Interviewer: The starting design is a 77-residue minibinder against phosphopantetheine adenylyltransferase from Planctomycetota.

Target: MTLNSSHTDAGGLSHSIAVYTGSFDPVTLGHLHIIERASKLFDTLVVGIGINADKKSLFNPEERIELVQTISNHLPNVRVQTFDGLAVDFVRSLGAGVMVRGIRPLTDIAGEFTMMMANRQLDADIETVFLMADERFAHVSSSLLKQIAALSENDDHLAKFVPRPIIPSLRAKLAAPSV

Starting design: SSSRARINGFVIRLPRVTDGMSPKEIARAFAAFFRQFEELYEAVLEDDEVSEEDKEKVRENLRKVRRIRRRLEALAQ

This is the structural model for those sequences.
């Protein structure tokens, strides 16, 4: 049965295309977990790397694309690109009807929803889907990654937070003299 | 544990408000949305691997969501 299947998507946007946005500086296991889950739920997943949030970034946008591509290359329906401006505008520009947001068990969803409304992060034609990040992959800061890298040459310690394929790039970036 | 698998399996969709929905239908949709978060937080509280410090934060979040959901249900009825 169809209600005219070519028109079931709200506002002409495809709800089989989802967009997951973030800084990905660098991509972490928590990000990868969300990417893997979203890639199973939708026909296409676009990982959007936000440029606007890049001040004092560890990796430049081109490097971040490469890192995300490297760790997601086993997922044939995942695409990676950069964007600037509001995430909802980016989602709409792709013809996508779904925006994915990661949440954690400690997320204050009542507060999050209020801030999303206040900051115009919602669009009536775009469905927001919340996926639970695995609690083992709690948010990790670049500060924490620097501390771990400085204290240990054992990659297993970094691998608790970031995918192993990016560790050589991460160590090279963190070991570089500050300019 | 089954609590951890349950937590990792949540997919929660934000309701879309469409033309033609009454205020009561909107309230009902958002009540259902927040009820899904209540179920999530309850599952976290049952997870023995979650610290008591973190469970207390989750209890606070659960209280907030329950209050909102109850108000929405009252508006829907």
């Amino acid at each position: 049965m169809t209600l005219n299947s070519s028109h079931t998507d709200a506002g002409g946007l495809s709800h089989s295309i989802a967009v997951y946005t973030g800084s990905f500086d660098p991509v972490t296991l928590g990000h990868l977990h969300i990417i893997e889950r979203a890639s199973k739920l939708f026909d296409t997943l676009v990982v959007g790397i936000g440029i606007n949030a890049d001040k004092k970034s560890l990796f430049n946008p081109e490097e971040r694309i490469e890192l995300v591509q490297t760790i997601s290359n086993h997922l044939p329906n995942v695409r990676v690109q950069t964007f600037d401006g509001l995430a909802v505008d980016f989602v709409r520009s792709l013809g996508a009807g779904v925006m994915v947001r990661g949440i954690r068990p400690l997320t204050d969803i009542a507060g999050e929803f209020t801030m999303m409304m206040a900051n115009r992060q919602l669009d009536a034609d775009i469905e927001t889907v919340f996926l639970m990040a695995d609690e083992r992959f709690a948010h990790v800061s670049s500060s924490l990654l620097k501390q771990i890298a400085a204290l240990s040459e054992n990659d297993d310690h970094l691998a608790k937070f970031v995918p192993r394929p990016i560790i050589p790039s991460l160590r090279a970036k963190l070991a570089a003299p500050s300019v | 544990s089954s609590s951890r698998a349950r937590i990792n399996g949540f997919v929660i969709r934000l309701p879309r408000v469409t033309d033609g929905m009454s205020p009561k239908e909107i309230a009902r949709a958002f009540a259902a949305f927040f009820r899904q978060f209540e179920e999530l937080y309850e599952a976290v509280l049952e997870d023995d691997e979650v610290s008591e410090e973190d469970k207390e934060k989750v209890r606070e979040n659960l209280r907030k969501v329950r209050r909102i959901r109850r108000r929405l249900e009252a508006l829907a009825q």

How does it sit?

Designer: Its first helix meets target R37, D134 and E135, and the following loop pairs backbones with a target strand at T128 and F130. Helix 2 lays aromatic side chains over target I103, I109, F113 and F130, while helix 3 follows the target loop around L106. All structures and binding effects here are computed, not measured. Each variant is compared with the reference, the best design so far.

Interviewer: Is N8L/G9A/F10M bad news for binding?

Designer: No, predicted binding rises, and this becomes the reference. Late in helix 1, L8 trades a hydrogen bond to target D134 for packing. Positions 8 and 10 keep their backbone bonds to target R37, which position 9 still only grazes. No single substitution can take the credit.

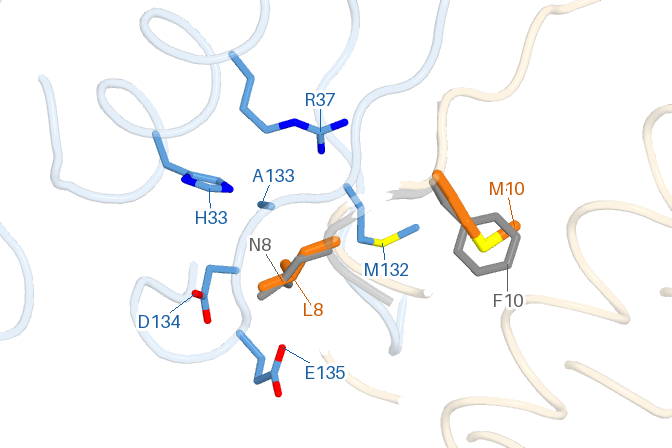
N8L and F10M beside target R37, M132 and D134, with old side chains gray, new ones orange and target residues blue. Throughout, dashed lines are the polar contacts of just the one model drawn; the text follows the consensus of the predictions, so the two can differ.

Interviewer: Would F33L/D54Y make binding worse or better?

Designer: Worse, by prediction. In helix 3, Y54 adds target P105 and E135 to its contacts, but in helix 2, L33 loses target F130. Leucine may be too short to replace the ring.

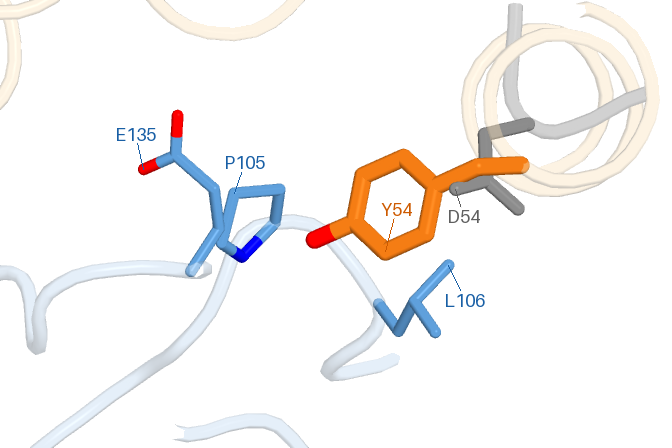
D54Y with target P105, L106 and E135.

Interviewer: True or false: V11I/L40Y binds less tightly than the reference.

Designer: False; it is predicted to bind more tightly and is carried forward. Loop residue I11 keeps target L131 and also reaches L41. In helix 2, Y40 keeps target M132, adds I103, R104 and P105, and hydrogen-bonds to the R104 backbone. Both larger side chains plausibly fill unused space.

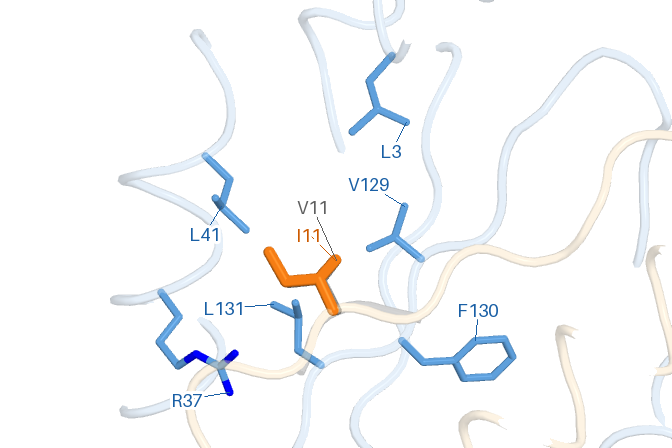
V11I with target L41, V129 and L131.

Interviewer: Does A5E/D54N/V65T hurt?

Designer: No, the prediction is neutral, and the reference stays. Position 5 has no lasting contact either way, N54 touches target L106 as aspartate does, and position 65 remains peripheral.

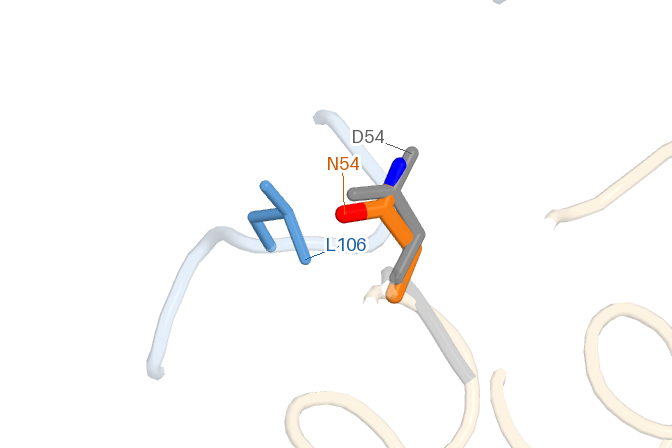
D54N beside target L106.

Interviewer: Hypothetically, is F30Y/E42R better or worse?

Designer: Worse, as modelled. In helix 2, either ring at 30 rests against target F113, and neither residue at 42 engages the target. The contacts don't explain the drop.

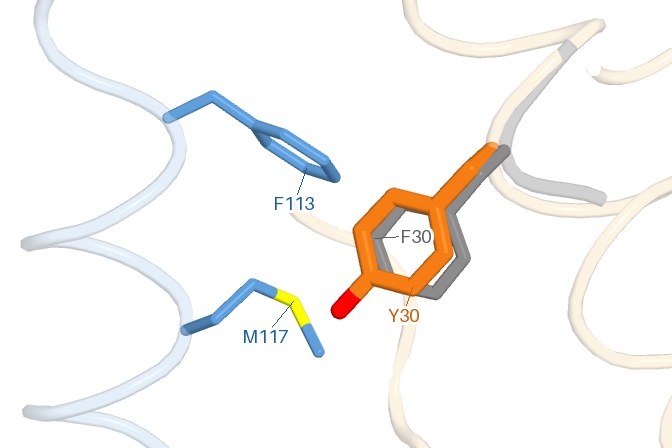
F30Y with target F113 and M117.

Interviewer: True or false: I11M/F37I/I68V loosens binding.

Designer: True, predicted binding is far weaker. In helix 2, I37 keeps target I109 and gains A110 but loses I103 and F130. M11 swaps target L41 for V129, and V68 lets go of target A110. Thinner hydrophobic coverage is a likely cause.

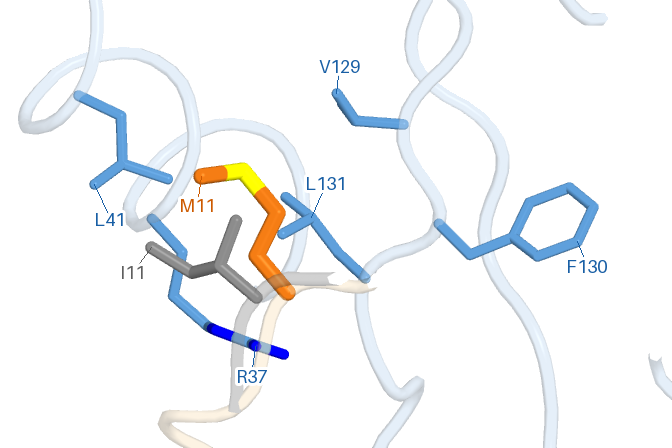
I11M with target L41, V129 and L131.

Interviewer: Frankly, is Y41W/V44P bad news?

Designer: Yes, computed binding suffers greatly. W41 finds a hydrogen bond to the target P105 backbone but gives up tyrosine's bonds to target T107 and I109. P44 loses valine's contact with target P105, and proline may also distort helix 2.

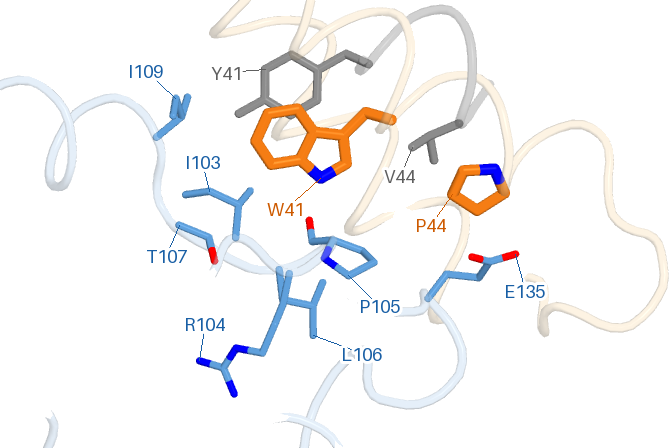
Y41W and V44P with target P105, T107, I109 and E135.

Interviewer: Would L8Y/F37L help or harm?

Designer: It is predicted to do great harm. L37 retains target I109 but loses I103 and F130, suggesting that an aliphatic side chain cannot span this patch. Y8 keeps its backbone bond to target R37 but leaves D134.

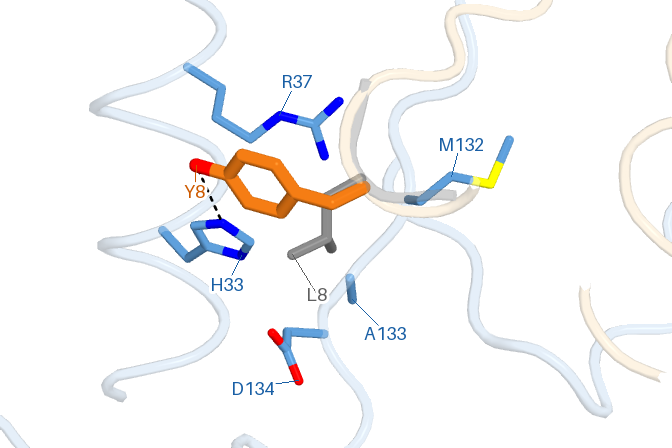
L8Y with target R37, M132 and D134.

Interviewer: True or false: I7F/F33L binds less tightly.

Designer: True, in the prediction. F7 in helix 1 only brushes target M132, like the reference's isoleucine, while L33 again loses target F130. That repetition points toward F33L, though it never appears alone.

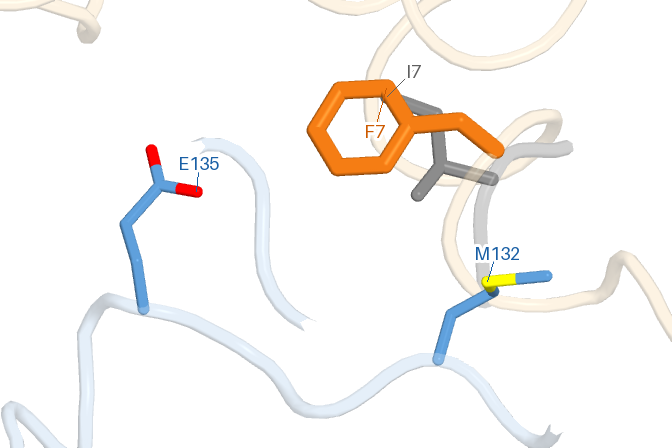
I7F with target M132 and E135.

Interviewer: Is F30M/Y41I/D47H trouble?

Designer: Yes, expected binding falls. M30 still meets target F113, and loop residue H47 replaces a like-charge pairing with a hydrogen bond to target E135. But I41 loses the bonds to the target backbone at T107 and I109, along with I109 packing, which may outweigh that gain.

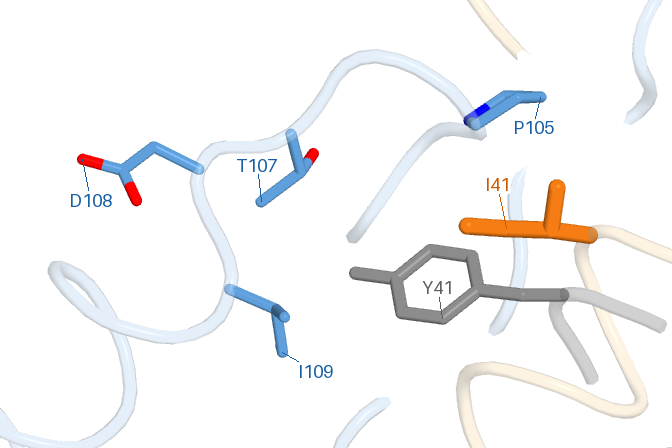
Y41I with target P105, T107 and I109.

Interviewer: Better or worse with L8V/D47E?

Designer: Better, as computed, making this the reference. V8 keeps the backbone bond to target R37 and relinquishes target D134, which binder R4 and I7 now lean against. The longer E47 rests on target E135 despite their shared charge. Helix 1 may settle more snugly, but the two effects aren't separated.

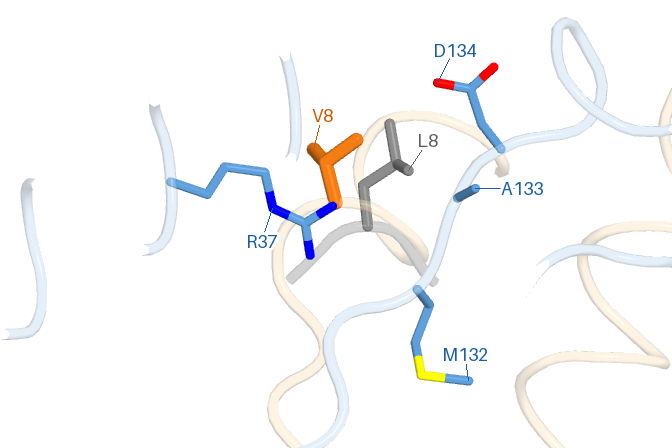
L8V with target R37, M132 and D134.

Interviewer: True or false: R4L/V58A weakens binding.

Designer: True, by a large predicted margin. R4 forms salt bridges with target D134 and E135, whereas L4 holds nothing. In helix 3, A58 loses target P105. Both charge pairing and packing probably contribute.

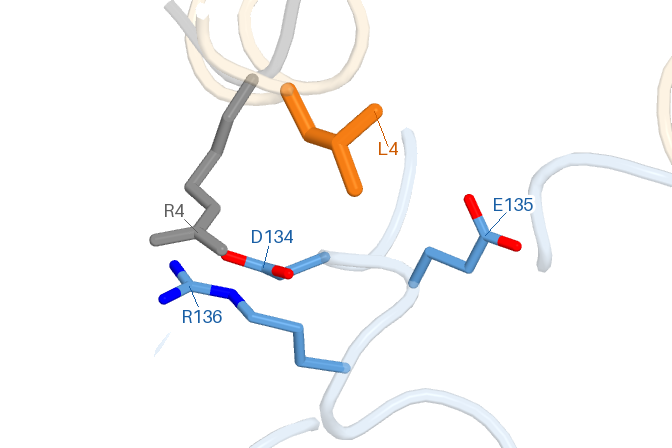
R4L with target D134, E135 and R136.

Interviewer: Is F37Y/K57I bad for binding?

Designer: Yes, modelled binding drops sharply. I57 touches target L106 as lysine does. Y37 keeps target I103 and I109 but loses F130 and M132, perhaps because a hydroxyl fits this nonpolar patch poorly.

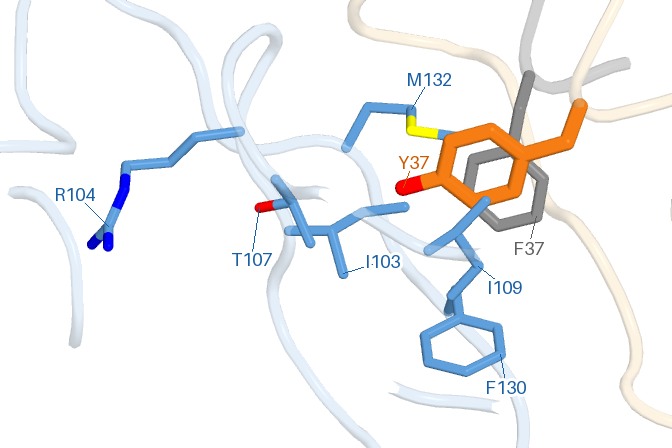
F37Y with target I103, I109, F130 and M132.

Interviewer: Would E49A/V50L be worse or better?

Designer: Neither, by prediction, so the reference stands. In the loop after helix 2, A49 removes a negative charge near target E135, and L50 contacts that glutamate just as valine does. This edge seems tolerant.

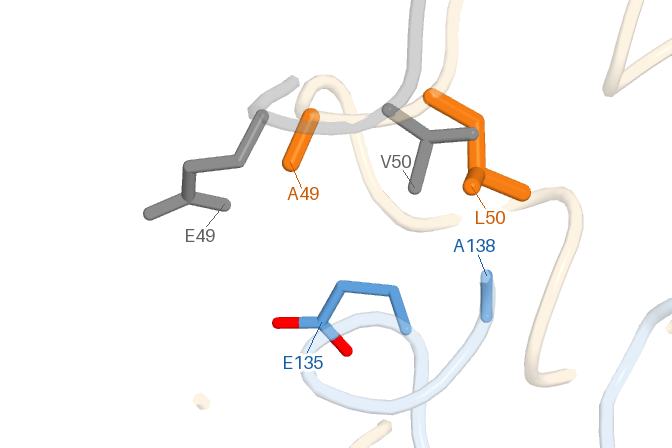
V50L and E49A with target E135 and A138.

Interviewer: True or false: I7S/F34M binds less tightly.

Designer: True, far less in the prediction. M34 preserves contact with target F113, but small, polar S7 loses target M132 and D134. Binder R4 also loses its salt bridge to target D134, suggesting that helix 1 loosens.

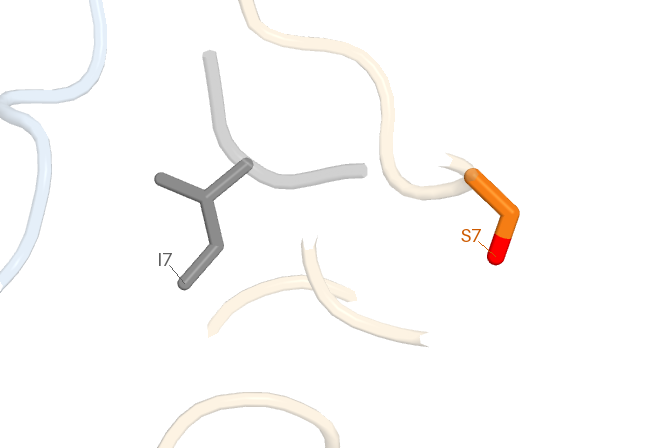
I7S, with the old binder laid onto the new pose and no target residue close enough to draw.

Interviewer: Does V58L/N61I spell trouble?

Designer: Yes, predicted binding is much weaker. L58 keeps target P105 and adds L106. I61 still touches target D108, but its side chain cannot make asparagine's hydrogen bonds to the target backbone at P105 and T107. Extra hydrophobic contact apparently doesn't compensate.

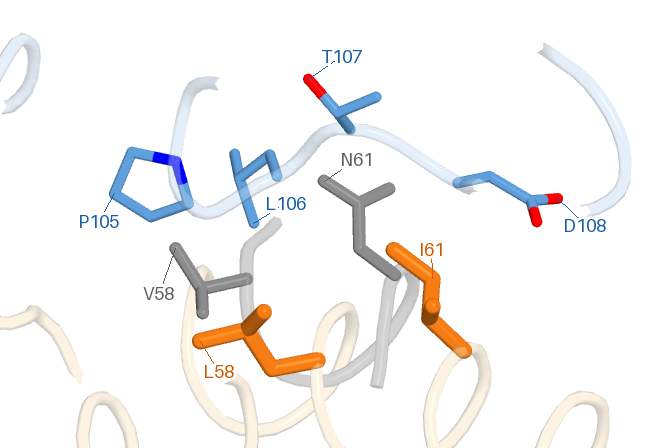
N61I and V58L with target P105, L106, T107 and D108.

Interviewer: Which design comes out best?

Designer: The one carrying N8V/G9A/F10M/V11I/L40Y/D47E. It is predicted to bind far better than the start, with a confidently modelled interface.

Final design: SSSRARIVAMIIRLPRVTDGMSPKEIARAFAAFFRQFEEYYEAVLEEDEVSEEDKEKVRENLRKVRRIRRRLEALAQ

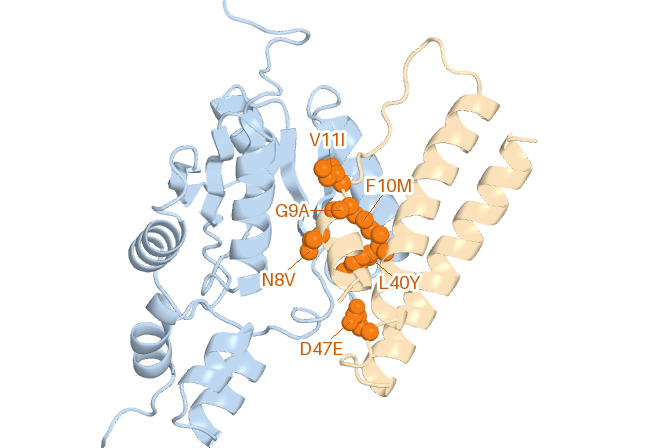
The final complex, with the target pale blue, the binder pale orange and side chains that differ from the start as orange spheres.

Interviewer: What does this target want from a binder?

Designer: The substitutions come in groups, so single-position preferences are inferences. The predictions favor phenylalanines at binder 30, 33, 34 and especially 37, covering the target's hydrophobic patch of I103, I109, F113 and F130. Beside it, they favor side chains that hydrogen-bond to the target backbone: binder Y40, Y41 and N61.

In helix 1, they favor arginine at 4 for target D134 and E135, with isoleucine at 7 and a compact valine at 8. The following loop keeps its strand pairing through binder I12 and L14, while isoleucine at 11 spans target L41 and L131.

Binder positions 5, 49, 50 and 65 appear to tolerate the changes tried. The predictions argue against shrinking or hydroxylating the phenylalanines, putting proline in helix 2, stripping away the contacts of binder R4 or I7, and trading the hydrogen bonds of binder Y41 or N61 for hydrophobic side chains.